Side-chain replacements in a minibinder for a peptidase M15C domain

The target is a peptidase M15C domain-containing protein.

Target sequence: MTRVEFTRKLVQLAMEMIQAGERFFFDYLKRSDEEQFRLFKKGRKQLPDGTWVIEDKSKVVTYIDGIHKKGKHQRGLAVDIYFVNEDGTLCWDRAKYEYWHKRWEELGGRPMISWDLVHFEG

Starting binder: DDDDDDDDDADAADNEDFDEDSDSEDRFLRKILKMLDYIHEEAQKGNMSSADFRKFYEKIERYVDKFEEQ

All structures and binding outcomes here are computed, and none has experimental support.

Design 1. We begin with Phe67Met in the binder's second helix, where the ring rests on target Val4. The variant's predicted engagement with the target intensifies, so it becomes the parent, our best design so far. The binder shifts: Met67 lies against target Thr7, and binder Asp26 gains a salt bridge to target Arg3, although some first-helix packing on target Thr7 and Val11 disappears. Flexible methionine may allow a better overall seating.

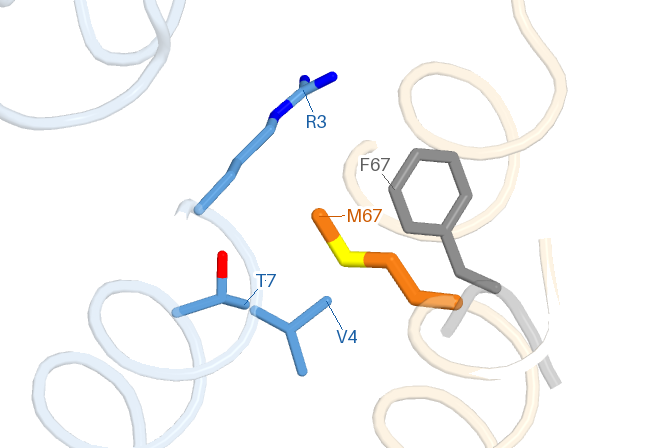
Phe67Met beside target Arg3, Val4 and Thr7, with the old side chain gray, the new one orange and target residues blue. In every panel, a dashed line is a polar contact in that particular model; some don't hold up in repeat predictions, and the text doesn't count them.

Design 2. Next come Leu33Val, at a first-helix contact with target Phe26, and Met67Val, at the Thr7 contact. They leave a much weaker predicted binder, and the parent stays. Val33 touches target Phe26 and Leu29, but Val67 finds no steady partner, and binder Gln44 loses a backbone hydrogen bond. Valine may be too short, and it favors helices less than either original residue.

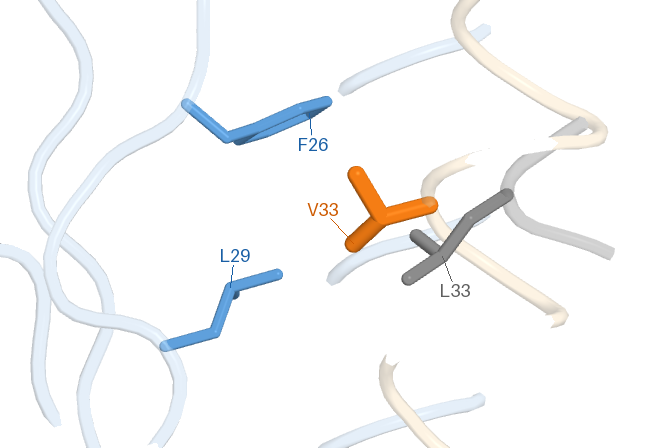
Leu33Val with target Phe26 and Leu29.

Design 3. This one combines Ile39Leu, His40Arg and Phe53Tyr. All three original residues touch target Ile18; the histidine also contacts Arg23, Phe24 and the Glu22 backbone, and the phenylalanine covers Met15 and Gln19. So here's the deal: predicted binding is about the same, and we keep the parent. Leu39 adds target Met15, Arg40 hydrogen-bonds to the Phe24 backbone instead, and Tyr53 retains only Gln19. Gains and losses may cancel.

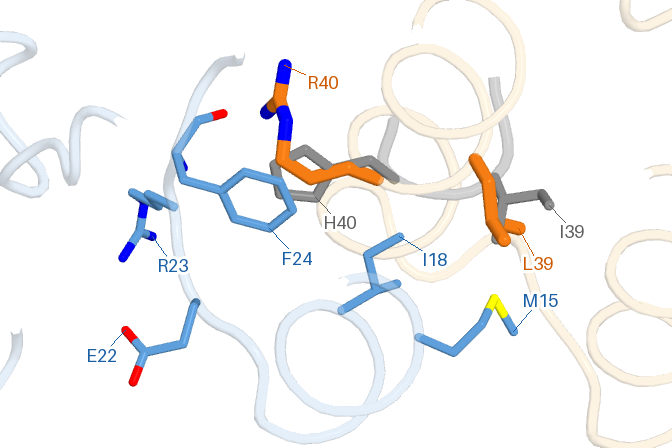
His40Arg and Ile39Leu near target Met15, Ile18, Glu22, Arg23 and Phe24.

Design 4. Glu25Asp and Glu68Asp shorten acids that form salt bridges with target Arg3 and Arg8, respectively. Engagement likely fades, and both replacements are dropped. Asp25 only grazes Arg3, while Asp68 touches target Val4 without bridging to Arg8. Shorter reach could matter, but so could aspartate's poorer fit in a helix.

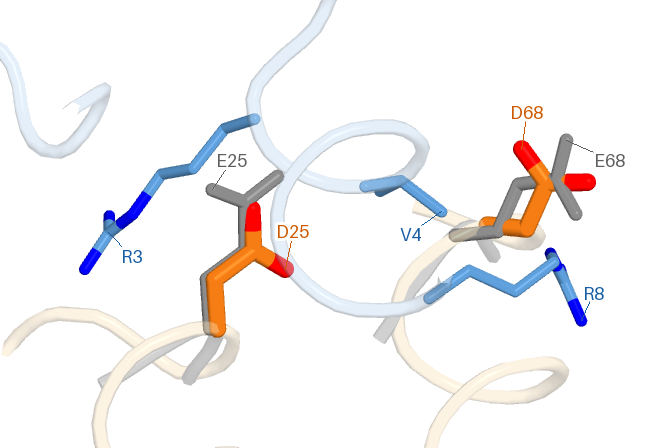
Glu68Asp and Glu25Asp with target Arg3, Val4 and Arg8.

Design 5. The same arginine-paired glutamates now undergo Glu25Ile and Glu68Lys. The pair leaves the binder weaker in the prediction, so neither is kept. Ile25 rests on target Arg3 and Lys68 on Val4, without salt bridges. A positive charge near target Arg8 is plausibly unfavorable, though we cannot separate the two effects.

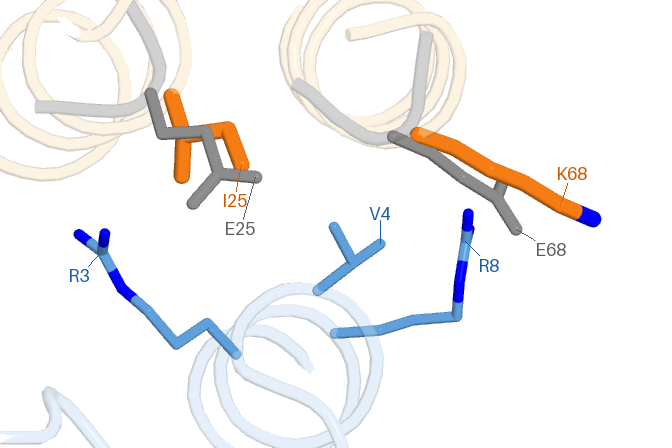
Glu68Lys and Glu25Ile beside target Arg3, Val4 and Arg8.

Design 6. Glu25Gly removes the side chain paired with target Arg3, and His40Asp replaces the ring lying among target Ile18, Arg23 and Phe24. This variant is predicted to bind far worse, and the parent stands. Gly25 hardly meets the target, and Asp40 loses Arg23 and the hydrogen bond to Glu22. Glycine may loosen the helix, while aspartate puts a negative charge against nonpolar surface.

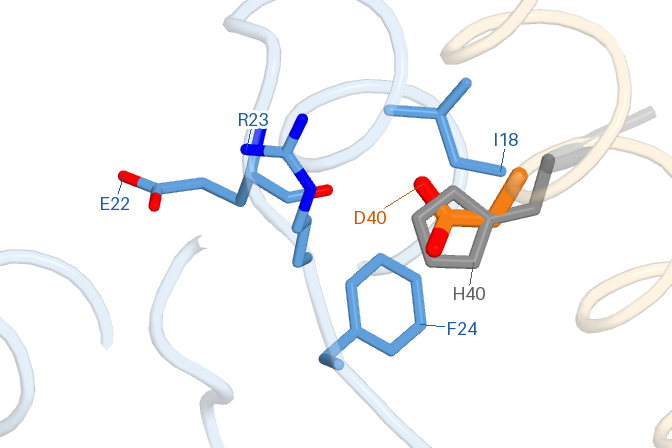
His40Asp with target Ile18, Glu22, Arg23 and Phe24.

Design 7. Phe53Ile changes only the second-helix ring spanning target Met15, Ile18 and Gln19. Predicted engagement weakens, so phenylalanine stays. Ile53 reaches just Met15, and binder Leu36 loses its own contact with that methionine. Since tyrosine was tolerated in design 3, this site seems to prefer a large aromatic side chain over one that is merely hydrophobic.

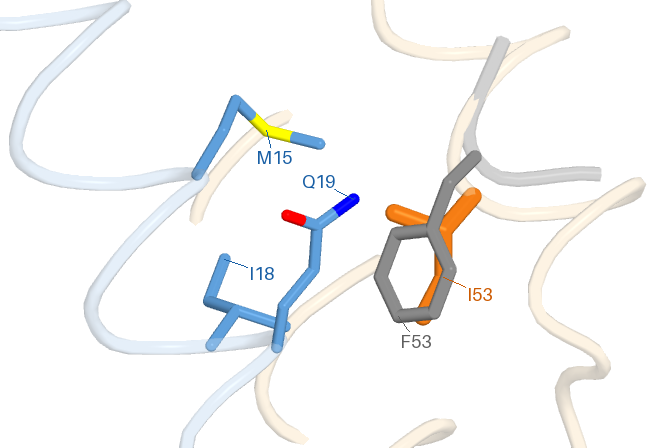
Phe53Ile against target Met15, Ile18 and Gln19.

Design 8. Here we have His40Ile, Phe53Glu and Glu61Gln. The first two replace rings that share target Ile18, while the third replaces an acid only brushing target Arg8. They leave a far weaker predicted binder, which is set aside. No reliable binding arrangement emerges, so we cannot read new contacts. Losing both rings and bringing a charge to a nonpolar patch is a plausible cause.

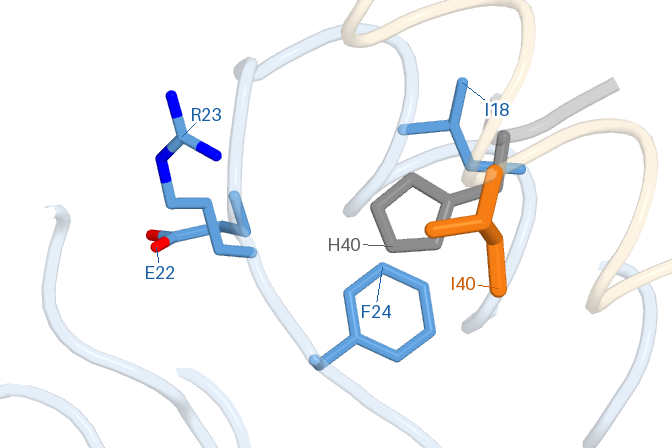
His40Ile near target Ile18, Glu22, Arg23 and Phe24.

Design 9. Now consider Glu25Gln, Met48Ile and Tyr57Arg. The glutamate pairs with target Arg3, the methionine sits in a loop without steady contact, and the tyrosine covers target Val11 and Met15. Here's the deal: the variant is predicted to bind better, and all three enter the new parent. Arg57 keeps Met15 and hydrogen-bonds to target Gln12, Gln25 merely skims Arg3 and Val4, and Ile48 stays uninvolved. Arginine's long stem and polar tip may suit this mixed surface, though its contribution is not isolated. The salt bridge at binder position 25 appears dispensable.

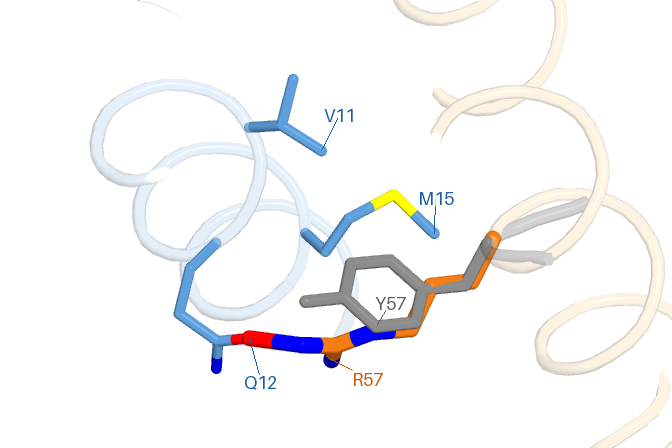
Tyr57Arg with target Val11, Gln12 and Met15.

Design 10. Leu33Tyr and Leu36Phe enlarge first-helix leucines, one on target Phe26 and Leu29, the other on Ala14 and Met15; Glu68Asp shortens a partner of target Arg8. Engagement likely declines, and the parent is retained. Tyr33 reaches target Leu10, Phe26 and Tyr28, Phe36 adds Val11 and Phe26, and Asp68 keeps the salt bridge this time. These broader contacts do not explain the decline, although crowding is possible.

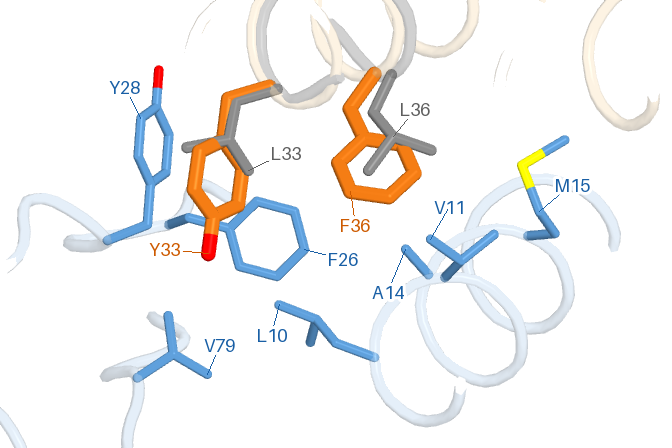
Leu36Phe and Leu33Tyr among target Leu10, Val11, Ala14, Met15, Phe26 and Tyr28.

Design 11. Asp23Gln, Gln25Asp and Asp26Glu alter the start of the first helix. Both original aspartates pair with target Arg3, Asp26 also pairs with target Lys30, and the glutamine makes only glancing contact. The set leaves the binder much weaker in the model and is discarded. Asp25 picks up Arg3, but Gln23 has no steady contact and Glu26 touches Lys30 without a salt bridge. Net charge is unchanged, so the placement of the acids probably matters.

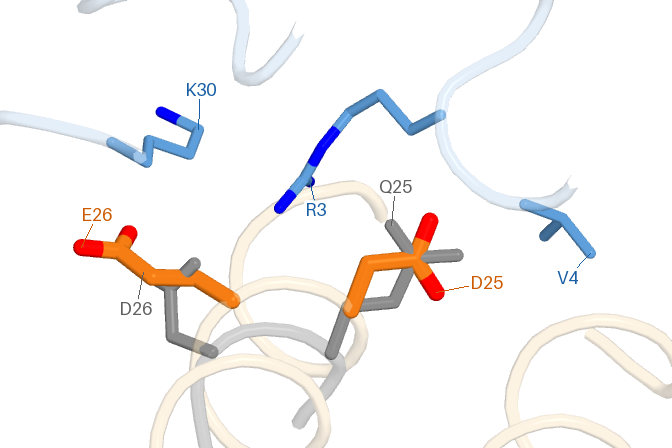
Asp26Glu and Gln25Asp near target Arg3, Val4 and Lys30.

Design 12. Gln44Val replaces a first-helix residue that hydrogen-bonds to target Arg23 and the Glu22 backbone. Expected binding is about the same, and glutamine stays. Val44 still leans on Arg23 but makes neither bond. Perhaps these bonds add little because water can satisfy the same groups.

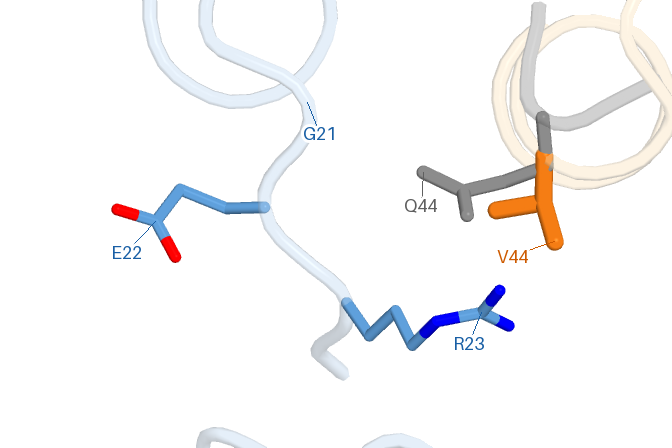
Gln44Val beside target Gly21, Glu22 and Arg23.

Design 13. Val64Ile adds a carbon to a second-helix residue resting against target Arg8. Engagement likely holds steady, so the parent is unchanged. Ile64 also reaches target Val11, while binder Ile39 loses Met15. There seems to be room here, with little reward for filling it.

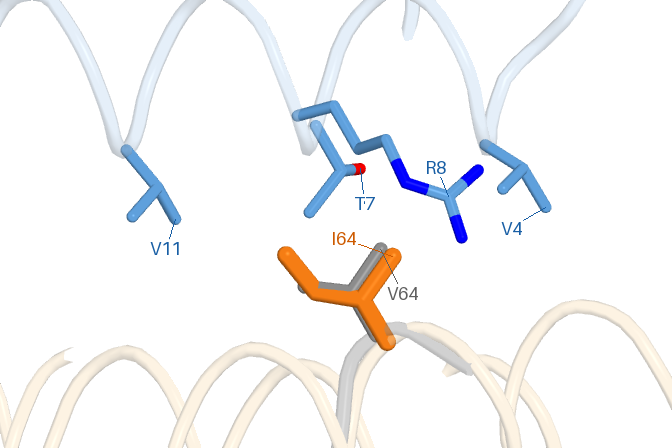
Val64Ile with target Val4, Thr7, Arg8 and Val11.

Design 14. We turn to Leu29Met, Leu33Ile and Glu68Lys. Both binder leucines touch the target's own Leu29, Leu33 also meets target Phe26, and the glutamate pairs with Arg8. The combination leaves a weaker predicted binder and goes no further. The binder moves, putting Met29 on target Thr7 and Ile33 on Phe26 and Tyr28, while Lys68 retains only Val4. As in design 5, repulsion from Arg8 may contribute.

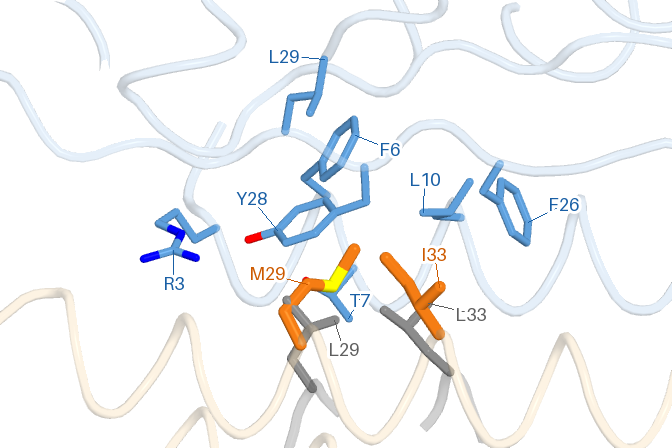
Leu29Met and Leu33Ile near target Thr7, Phe26, Tyr28 and Leu29.

Design 15. Asp1Ser changes the binder's tip, which has no steady target contact, and Ile39Val trims a residue on target Met15 and Ile18. So here's the deal: predicted binding improves, and this becomes the parent. Ser1 remains unengaged, and Val39 touches only Ile18. The contacts offer no clear explanation, and either replacement could be responsible.

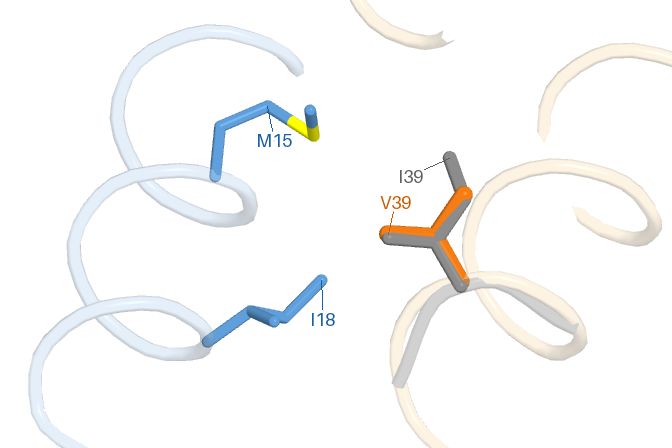
Ile39Val with target Met15 and Ile18.

Design 16. Phe18Leu changes a binder loop residue without a steady partner, Gln25Leu one skimming target Arg3 and Val4, and Phe53Ile the ring over target Met15, Ile18 and Gln19. Predicted engagement falls sharply, and we keep the parent. The binder shifts, with Leu18 still free, Leu25 on Arg3 and Ile53 touching only Gln19. Design 7 implicates the missing ring, though the other replacements may deepen the loss.

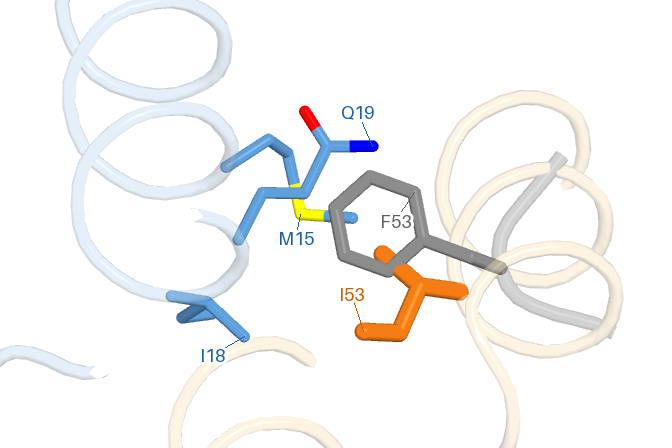
Phe53Ile beside target Met15, Ile18 and Gln19.

Design 17. Glu68Ala removes the acid that rests on target Val4 and pairs with Arg8. It leaves an equally good predicted binder, and the parent stays. Ala68 keeps Val4 without the salt bridge, perhaps because binder Glu61 and Asp65 can also serve Arg8. Losing this bridge alone therefore seems insufficient to explain designs 4, 5 and 14.

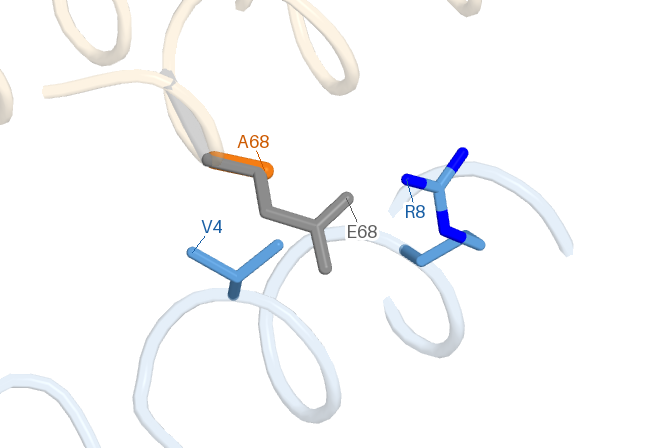
Glu68Ala with target Val4 and Arg8.

Design 18. Leu29Phe enlarges a residue grazing target Arg3 and Thr7, while His40Ala removes the ring at target Ile18, Arg23 and Phe24. The variant is predicted to bind about as well, and is not adopted. The binder repositions, with Phe29 against target Phe6, Thr7, Leu10 and Tyr28, and Ala40 keeping Ile18 and Phe24. New packing may offset the histidine's lost contacts, or those contacts may be dispensable.

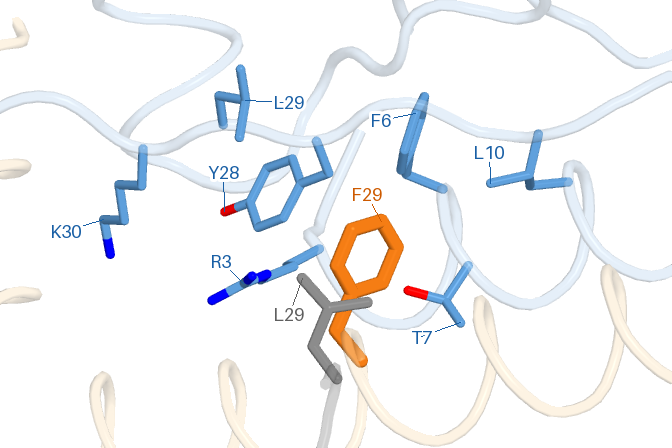
Leu29Phe among target Phe6, Thr7, Leu10 and Tyr28.

The best overall is design 15, carrying Asp1Ser, Glu25Gln, Ile39Val, Met48Ile, Tyr57Arg and Phe67Met. Its interface is confidently modelled, and its predicted binding is far better than the starting binder's.

Final binder: SDDDDDDDDADAADNEDFDEDSDSQDRFLRKILKMLDYVHEEAQKGNISSADFRKFREKIERYVDKMEEQ

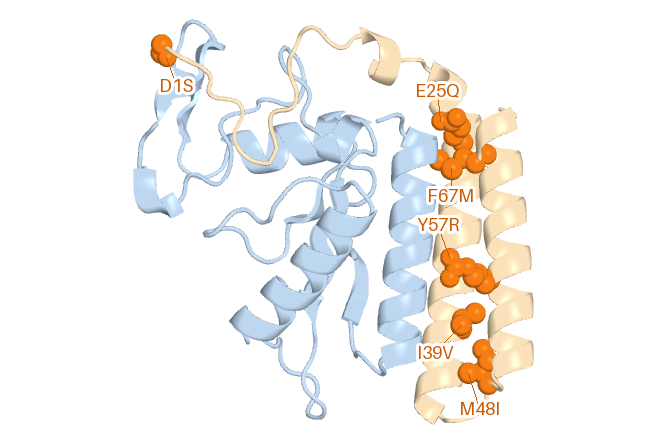
The final complex, with the target pale blue, the binder pale orange and side chains differing from the start as orange spheres.

What does this target want? The predictions favor a nonpolar center, with binder Leu33, Leu36, Val39 and Ile60 covering target Phe26, Ala14, Met15, Ile18 and Val11. The clearest single preferences are an aromatic ring at binder position 53 and methionine over phenylalanine at 67. Histidine suits position 40, although arginine and alanine are tolerated alongside other replacements.

Around that center, the predictions favor binder Asp26 facing target Arg3, acids at 61 and 65 facing Arg8, and, tentatively, Arg57 reaching Gln12. Positions 44 and 64 allow some latitude, and 25 and 68 need no salt bridge. They argue against isoleucine at 53 and, on evidence from combined replacements, against acids at 40 or 53, lysine at 68, valine at 33 and 67 together, paired aromatics at 33 and 36, and rearranging the acids at 23 to 26.